# Side-chain swaps in a minibinder against the thiol-disulfide oxidoreductase YkuV

The starting design was a 65-residue minibinder modelled against YkuV, a thiol-disulfide oxidoreductase from Bacillaceae. Its first strand paired with a target strand, and its first helix lay against a neighbouring target helix. All structures were predicted, and every change in binding was a computational assessment of those structures, not a measurement.

Target sequence: MQLRESIPDLSGATNWLHQEIRKEELEHGLPVLIHFWSVSCDSCKRNIPVLNSVMEAHKGKIQVIAVHMPRSEKDKDLKQVIQQAQKYNIVQPIAIDDQYSLAHSFSVRTVPAYFLFDGEGQLRYKQTSGSARLLKKRIERFVD

Starting binder sequence: DEDEDELFAKYALKAFDIYDALAAKGELPKFDLTFIPRNKDGKVVRRFRFRFRRGGARLLRRRRR

Modelled complex:
Amino acid sequence: MQLRESIPDLSGATNWLHQEIRKEELEHGLPVLIHFWSVSCDSCKRNIPVLNSVMEAHKGKIQVIAVHMPRSEKDKDLKQVIQQAQKYNIVQPIAIDDQYSLAHSFSVRTVPAYFLFDGEGQLRYKQTSGSARLLKKRIERFVD
Amino acid sequence: DEDEDELFAKYALKAFDIYDALAAKGELPKFDLTFIPRNKDGKVVRRFRFRFRRGGARLLRRRRR
């Protein structure tokens, strides 16, 4: 996915946890963070508490969607995905991408992956690894 | 292609199984789960949204596409 591309269609998810969100329902004028994770991805899960803290500090200033992208068939166990989402307090909408439709649209091959869109829905930053500190810094530049 | 009642029964059983498994672990979630089945052409057939609360999983009224 290239800088300045628009948010891909989110309709390809196989399931949604918490709330289903279509891209047309996103509030114009607010940044959007879309992040890809998996229950088997320890680095993803280490970053989630940092993301939770940033989202709480900037509540109402950024829209966040999680996408669960399985790394194996074992990761498709929805009971495990729900249990882990609760464990890590992932309260935003979670797209379940068991058919890799969203992964394909975002050109994601590995997790973690982070995509930050501006208020006009254009991609401004992507990170396919790296520390939560770098991600936090980039998010704060958009909401501050 | 599948009968609507059979499709509902399929996803209701999945939702109840998930609820029972989490309840057995003492991890009763308060959230909604939406299933979005597709036909062989890749088009959405129906949305089935279940709300998990203490006391069970309940189907929420679905809306037409």

Binder Asp32, Thr34 and Ile36 made main-chain hydrogen bonds with target His18, Trp16 and Thr14, respectively. Binder Ile18, Ala21, Leu22, Phe31, Leu33 and Phe35 covered a largely nonpolar patch around target Leu17, Leu78, Lys79 and Ile82. At the margins, binder Asp17 and Arg47 formed salt bridges with target Lys79 and Glu20, respectively, while binder Glu27 met target Gln83 and Gln86, and binder Arg38 bonded to the backbone of target Ser11.

## Round 1: Pro29Lys

Pro29Lys, in the loop after the binder's first helix, ranked far higher than the start and became the current lead. Proline had only grazed target Ile82 and Gln86, whereas lysine rested against Gln86 and hydrogen-bonded to it through the binder backbone. Proline lacks an amide hydrogen, so the swap probably supplied a missing donor. Binder Arg49 also gained a bond to the backbone of target His18, although the links from binder Asp17 to target Lys79 and from binder Ile36 to target Thr14 were lost.

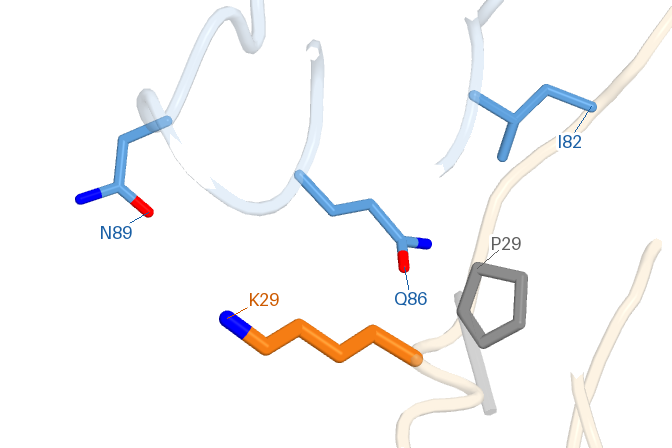
Pro29Lys, with the old side chain in gray, the new one in orange, and target Ile82, Gln86 and Asn89 in blue. Only one of the repeated predictions is pictured each time, with dashes for its possible hydrogen bonds; a bond that most other predictions lack is treated as absent in the text.

## Round 2: Arg49His

Swapping in Arg49His on the binder's second strand reduced predicted binding. Arginine had hydrogen-bonded to the backbone of target His18, but histidine held no stable contact, probably for lack of reach. Binder Ile18 gained contact with target Ile82, and binder Ile36 recovered its bond to target Thr14, without making up the difference.

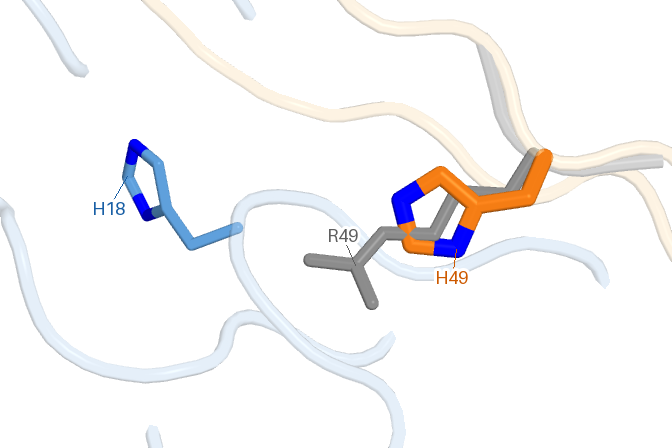
Arg49His beside target His18.

## Round 3: Leu13Arg/Ile36Val/Arg63Glu

Leu13Arg/Ile36Val/Arg63Glu gave a large predicted loss. Binder positions 13, in the first helix, and 63, in the third strand, had no persistent target contact before or after. In a binder loop, Val36 formed a main-chain bond with target Thr14, but the bonds from binder Lys29 to target Gln86 and from binder Arg49 to target His18 disappeared. This round alone could not separate the swaps.

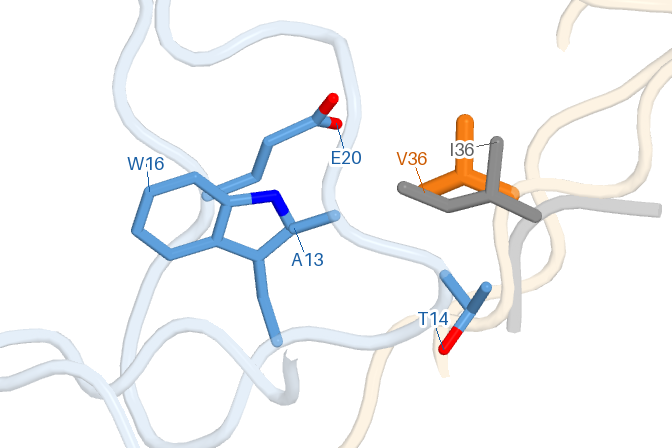
Ile36Val with target Ala13, Thr14, Trp16 and Glu20.

## Round 4: Ile36Val

Ile36Val alone ranked far lower than the current lead, so it could have accounted for the preceding loss. Isoleucine had lightly brushed target Ala13, Thr14, Trp16 and Glu20. Valine, one carbon smaller, again formed the main-chain bond with Thr14 while binder Arg49 released target His18. The smaller residue may have shifted how the binder's strands sat, at a cost that outweighed the added bond.

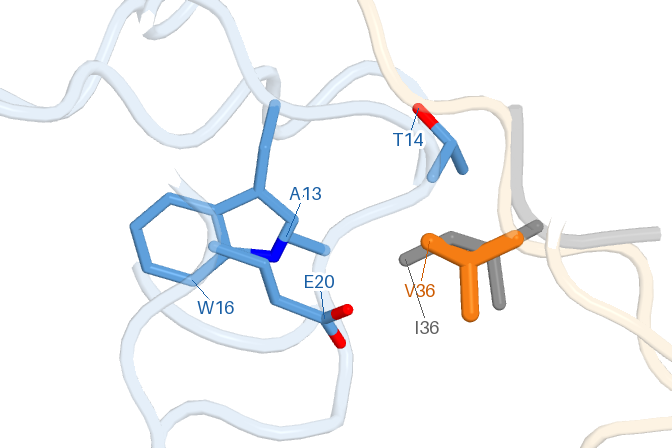
Ile36Val near target Ala13, Thr14, Trp16 and Glu20.

## Round 5: Arg46Ala

With Arg46Ala, predicted binding was essentially unchanged, and the swap was not kept. Neither residue at this position in the binder's second strand engaged the target steadily, which suggested that the long, charged side chain contributed little to the interface.

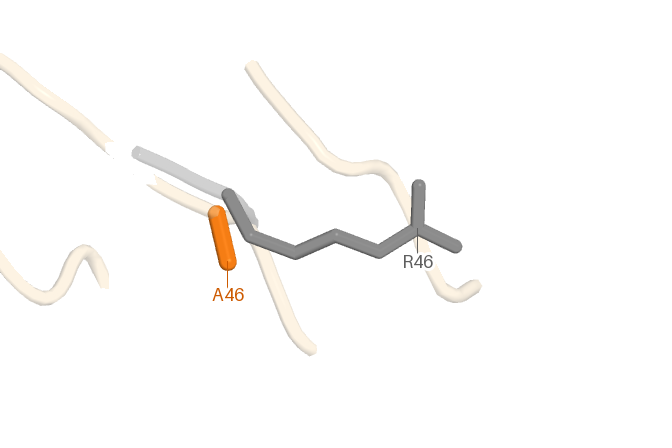
Arg46Ala, with no target residue near enough to be drawn.

## Round 6: Ile18Val/Lys25Phe/Asp32Gln

The Ile18Val/Lys25Phe/Asp32Gln variant ranked far lower. In the binder helix, Val18 only skimmed target Leu78 and Lys79, where isoleucine had packed, and Phe25 gave up a faint contact with target Gln83. Binder Gln32 preserved the strand pairing with target His18. Elsewhere, binder Phe31 left target Leu17, and binder Arg49 lost its hydrogen bond. Looser nonpolar packing was a plausible cause, though no swap was tested alone.

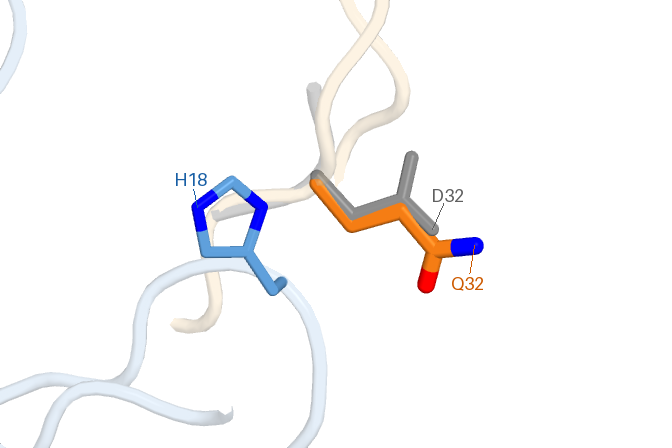
Asp32Gln beside target His18.

## Round 7: Leu33Lys/Arg38Thr/Arg47Val

Leu33Lys/Arg38Thr/Arg47Val sharply reduced predicted binding. The binder could not be placed reliably, leaving only the former contacts to interpret. Binder Leu33 had lain against target Leu17 and Leu78, a poor environment for a charge. Binder Arg38 had reached the backbone of target Ser11, and binder Arg47 had paired with target Glu20, roles that short, neutral side chains seemed unlikely to fill.

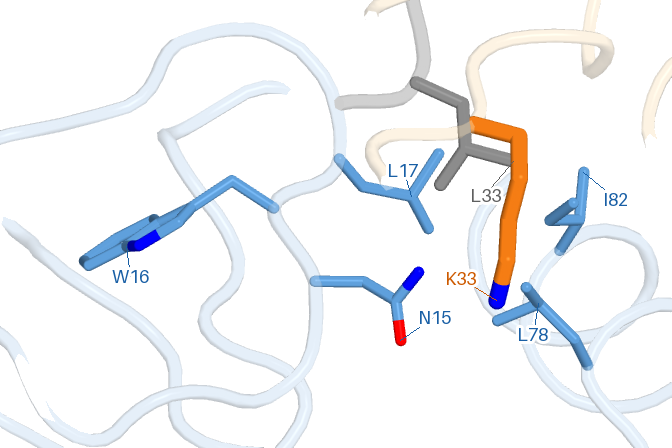
Leu33Lys overlaid on the earlier design's pose, with target Asn15, Trp16, Leu17, Leu78 and Ile82.

## Round 8: Leu22Pro/Phe31Tyr/Ile36Val

Combining Leu22Pro/Phe31Tyr/Ile36Val produced a large predicted loss, with no dependable binding geometry. Binder Leu22 had touched target Ile82, and binder Phe31 had covered target Leu17 and Ile82. Proline may have distorted the helix, and tyrosine may have brought a hydroxyl into nonpolar surroundings. Because Ile36Val was already damaging alone, neither effect was established.

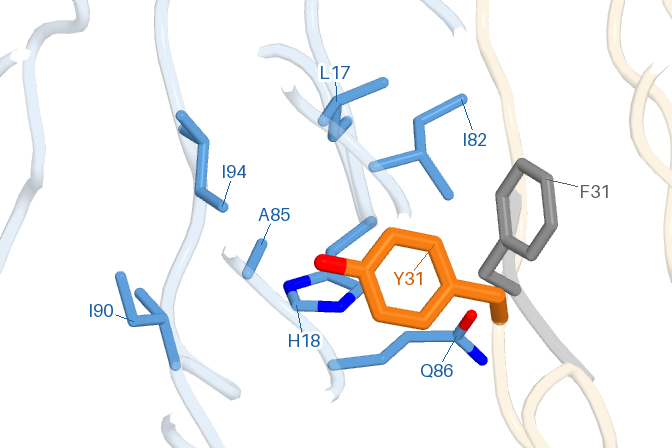
Phe31Tyr among target residues including Leu17, His18, Ile82 and Gln86.

## Round 9: Ile18Leu/Leu60Ile/Arg63Glu

Ile18Leu/Leu60Ile/Arg63Glu improved predicted binding, and all three swaps joined Pro29Lys in the current lead. Binder Leu18 retained contact with target Leu78 and Lys79 and extended to Ile82. One helical turn away, binder Leu22 gained packing against target Lys79 and Gln83. Leucine branches farther from the backbone than isoleucine, which may have let the helices fit more closely. Binder positions 60 and 63, in the third strand, made no lasting target contact, so Ile18Leu was the likeliest contributor, but it was not isolated.

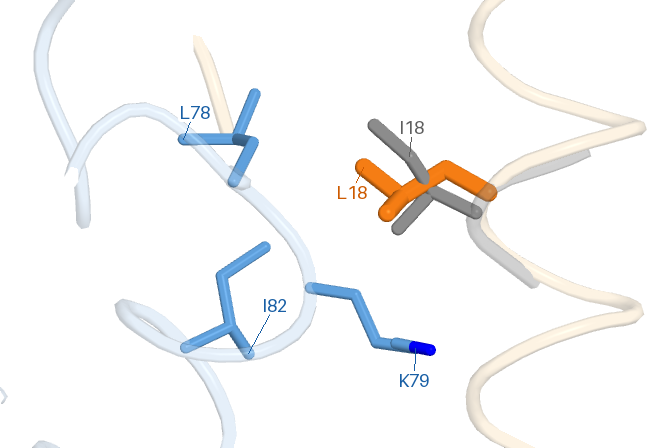
Ile18Leu with target Leu78, Lys79 and Ile82.

## Round 10: Lys25Arg/Lys29Met/Phe35Lys

Lys25Arg/Lys29Met/Phe35Lys ranked far below the current lead and yielded no trustworthy placement. Binder Lys25 had been near the like charge of target Lys79, a mismatch that arginine would not remove. Binder Lys29 had engaged target Gln86, and binder Phe35 had just reached target Asn15. Since methionine could still offer a backbone amide hydrogen, these contacts did not clearly explain so large a loss.

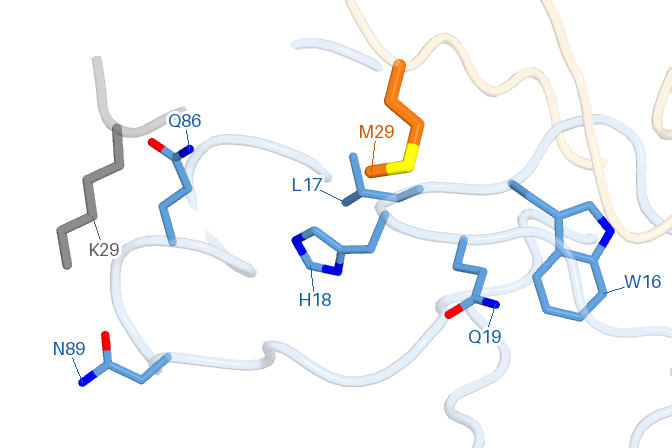
Lys29Met superimposed on the earlier design's pose, with target residues including His18, Gln86 and Asn89.

## Round 11: Ile36Val

Ile36Val, now made in the updated lead, again reduced predicted binding. Like isoleucine, valine made only glancing contacts around target Ala13, Thr14, Trp16 and Glu20, adding one with Asn15. Nearby, binder Arg38 lost a hydrogen bond to the backbone of target Ala13. The lost bond differed from that in round 4, but both results suggested that isoleucine helped position other binder residues.

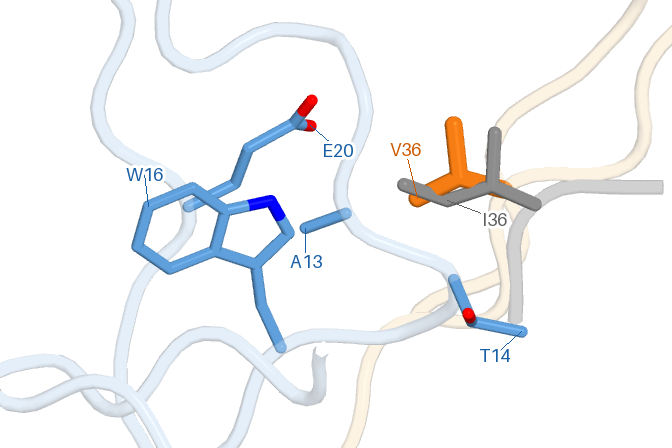
Ile36Val alongside target Ala13, Thr14, Trp16 and Glu20.

## Round 12: Phe31Tyr/Ile36Glu/Arg49Gln

For Phe31Tyr/Ile36Glu/Arg49Gln, the predicted loss was large and the binder's position uncertain. Tyrosine added polarity where binder Phe31 had met target Leu17 and Ile82, and glutamate introduced a negative charge where binder Ile36 had approached target Glu20. Glutamine shortened the side chain that had bonded to target His18. Any of these could have contributed.

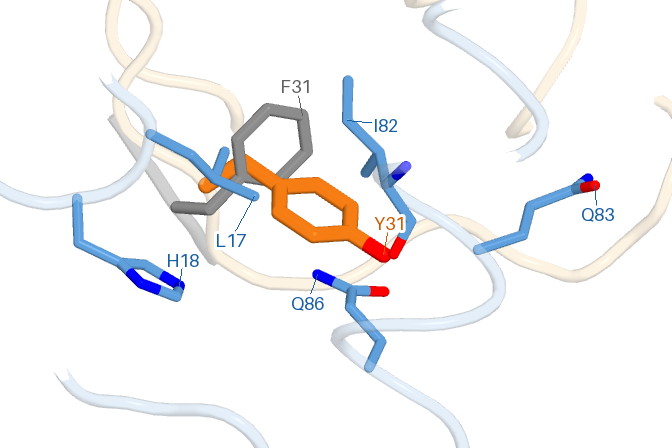
Phe31Tyr placed on the earlier design's pose, with target Leu17, His18, Ile82, Gln83 and Gln86.

## Round 13: Lys29Arg

Lys29Arg ranked about level with the current lead and was not carried forward. Arginine kept the backbone bond and packing with target Gln86, and added hydrogen bonds to that residue's backbone and to target Asn89. Exposed polar bonds compete with water and restrain a flexible side chain, which may explain why they brought no clear advantage.

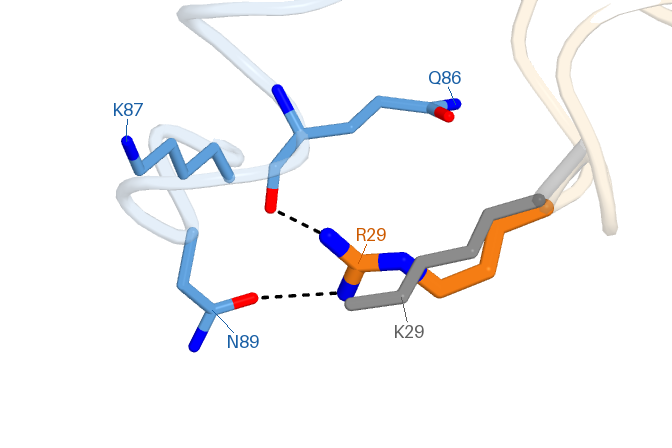
Lys29Arg with target Gln86, Lys87 and Asn89.

## Round 14: Lys29Pro/Asp32Asn/Arg54Asp

After Lys29Pro/Asp32Asn/Arg54Asp, predicted binding was greatly reduced. Restoring proline removed the backbone bond to target Gln86 and left only a marginal contact. Binder Asn32 maintained the pairing with target His18, and binder loop position 54 remained unengaged. Binder Arg49 also lost its bond to His18, and binder Leu22 withdrew from target Lys79. The pattern largely reversed round 1, implicating proline without excluding the other swaps.

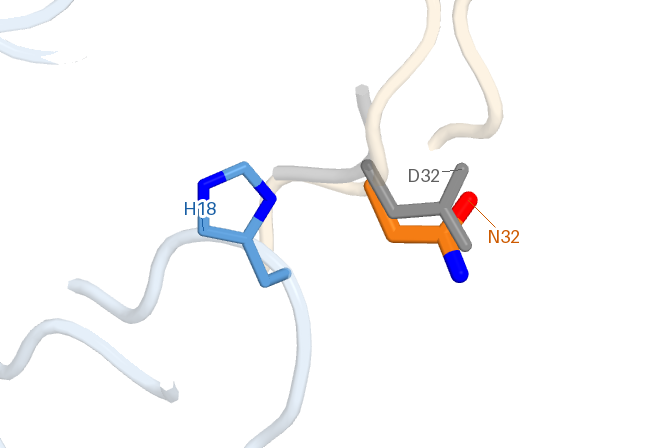
Asp32Asn beside target His18.

## Round 15: Leu18Glu/Phe31Thr/Ile36Asn

Leu18Glu/Phe31Thr/Ile36Asn ranked far lower, and no reliable complex emerged. Binder Leu18 and Phe31 had together covered target Leu17, Leu78, Lys79 and Ile82. Making them and binder Ile36 polar probably stripped away too much hydrophobic surface, even though glutamate could in principle have paired with target Lys79.

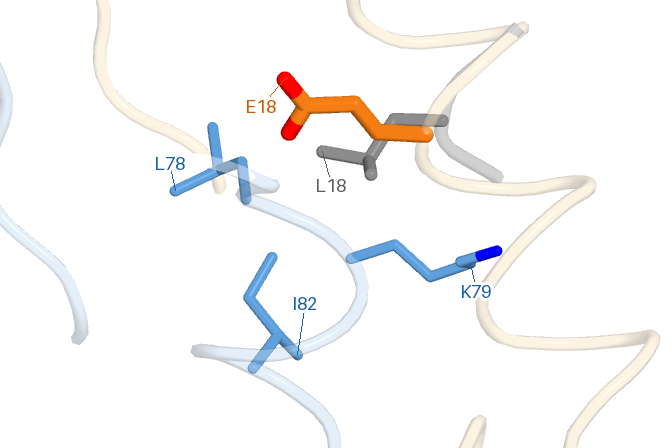
Leu18Glu overlaid on the earlier design's pose, with target Leu78, Lys79 and Ile82.

## Round 16: Arg49Glu

The charge reversal Arg49Glu brought a predicted loss. Glutamate stayed in faint contact with target His18 but did not hydrogen-bond to its backbone. Together with the histidine result, this suggested that the position needed both length and a hydrogen-bond donor, presumably to reach a backbone carbonyl.

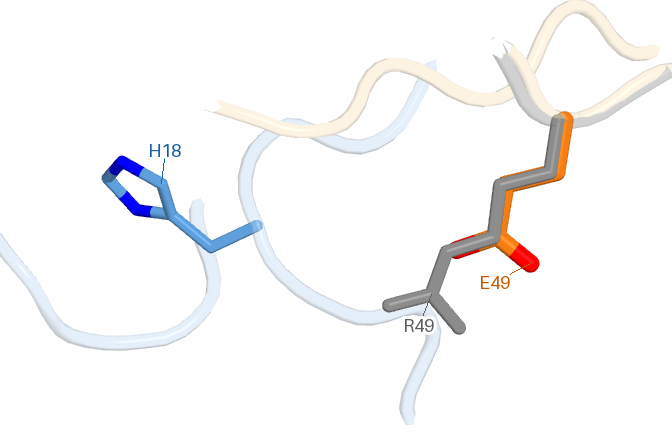
Arg49Glu near target His18.

## Round 17: Leu22Ser/Leu33Phe/Arg47Lys

Leu22Ser/Leu33Phe/Arg47Lys strongly reduced predicted binding and left the docking unresolved. Serine was probably too small and polar to replace binder Leu22 against target Lys79, Ile82 and Gln83. Phenylalanine may have crowded target Leu17 and Leu78, while lysine kept the charge but changed the geometry available to target Glu20. Their separate effects remained unknown.

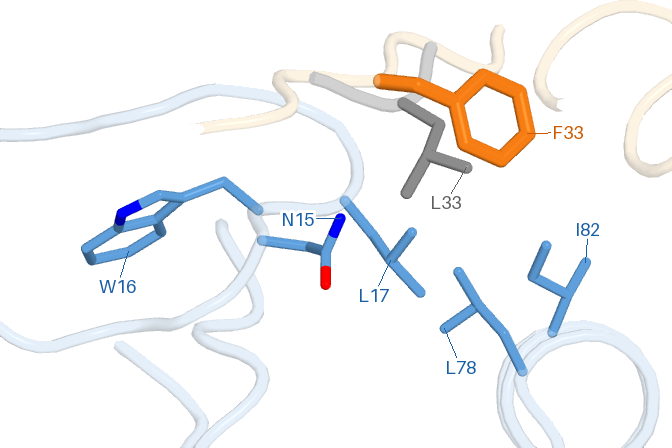
Leu33Phe with target Asn15, Trp16, Leu17, Leu78 and Ile82.

## Round 18: Leu18Pro

Leu18Pro ranked far lower than the current lead. The packing against target Leu78, Lys79 and Ile82 vanished, and binder Leu22 also parted from target Ile82 and Gln83. A new contact from binder Leu28 to Ile82 did not compensate. Proline probably disturbed the helix as well as removing a well-fitted side chain.

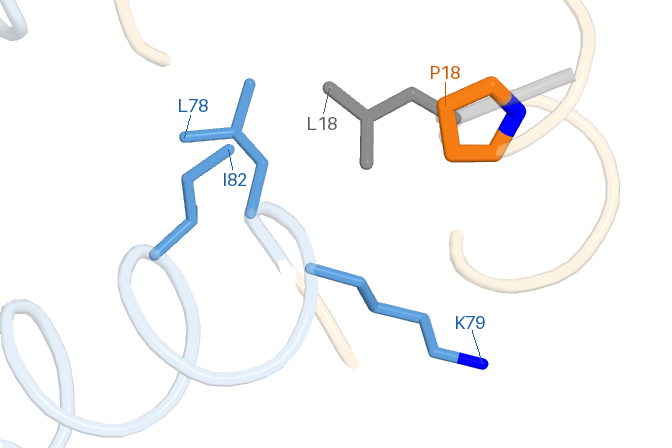
Leu18Pro with target Leu78, Lys79 and Ile82.

## The final design and the preferences of YkuV

The best design was the round 9 lead, Ile18Leu/Pro29Lys/Leu60Ile/Arg63Glu. It ranked far higher than the start, and its interface was predicted with confidence.

Final binder sequence: DEDEDELFAKYALKAFDLYDALAAKGELKKFDLTFIPRNKDGKVVRRFRFRFRRGGARLIRRERR

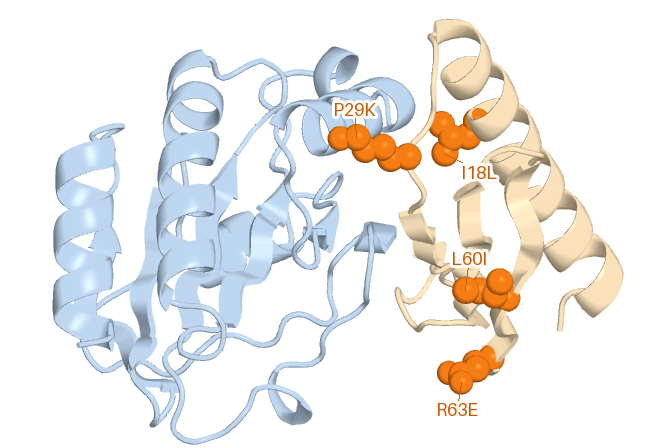
The whole final complex, with the target in pale blue, the binder in pale orange and side chains that differ from the start as orange spheres.

The predictions favored a nonpolar binder face over target Leu17, Leu78, Lys79 and Ile82, with leucines at binder positions 18, 22 and 33 and phenylalanine at 31. Evidence for the last three came only from contacts and combined swaps. Beside this face, binder positions 32 and 34 paired with the target strand through their backbones.

At the edges, the predictions favored lysine or arginine at binder position 29, either offering a backbone amide to target Gln86, along with arginine at 49 for the backbone of target His18 and isoleucine at 36. Binder Arg38 and Arg47 supplied further polar contacts, though neither was tested alone.

The changes to avoid, by these predictions, were proline at binder positions 18 or 29, valine at 36, histidine or glutamate at 49, and probably polar residues in the nonpolar face. Extra hydrogen bonds did not by themselves ensure a predicted gain.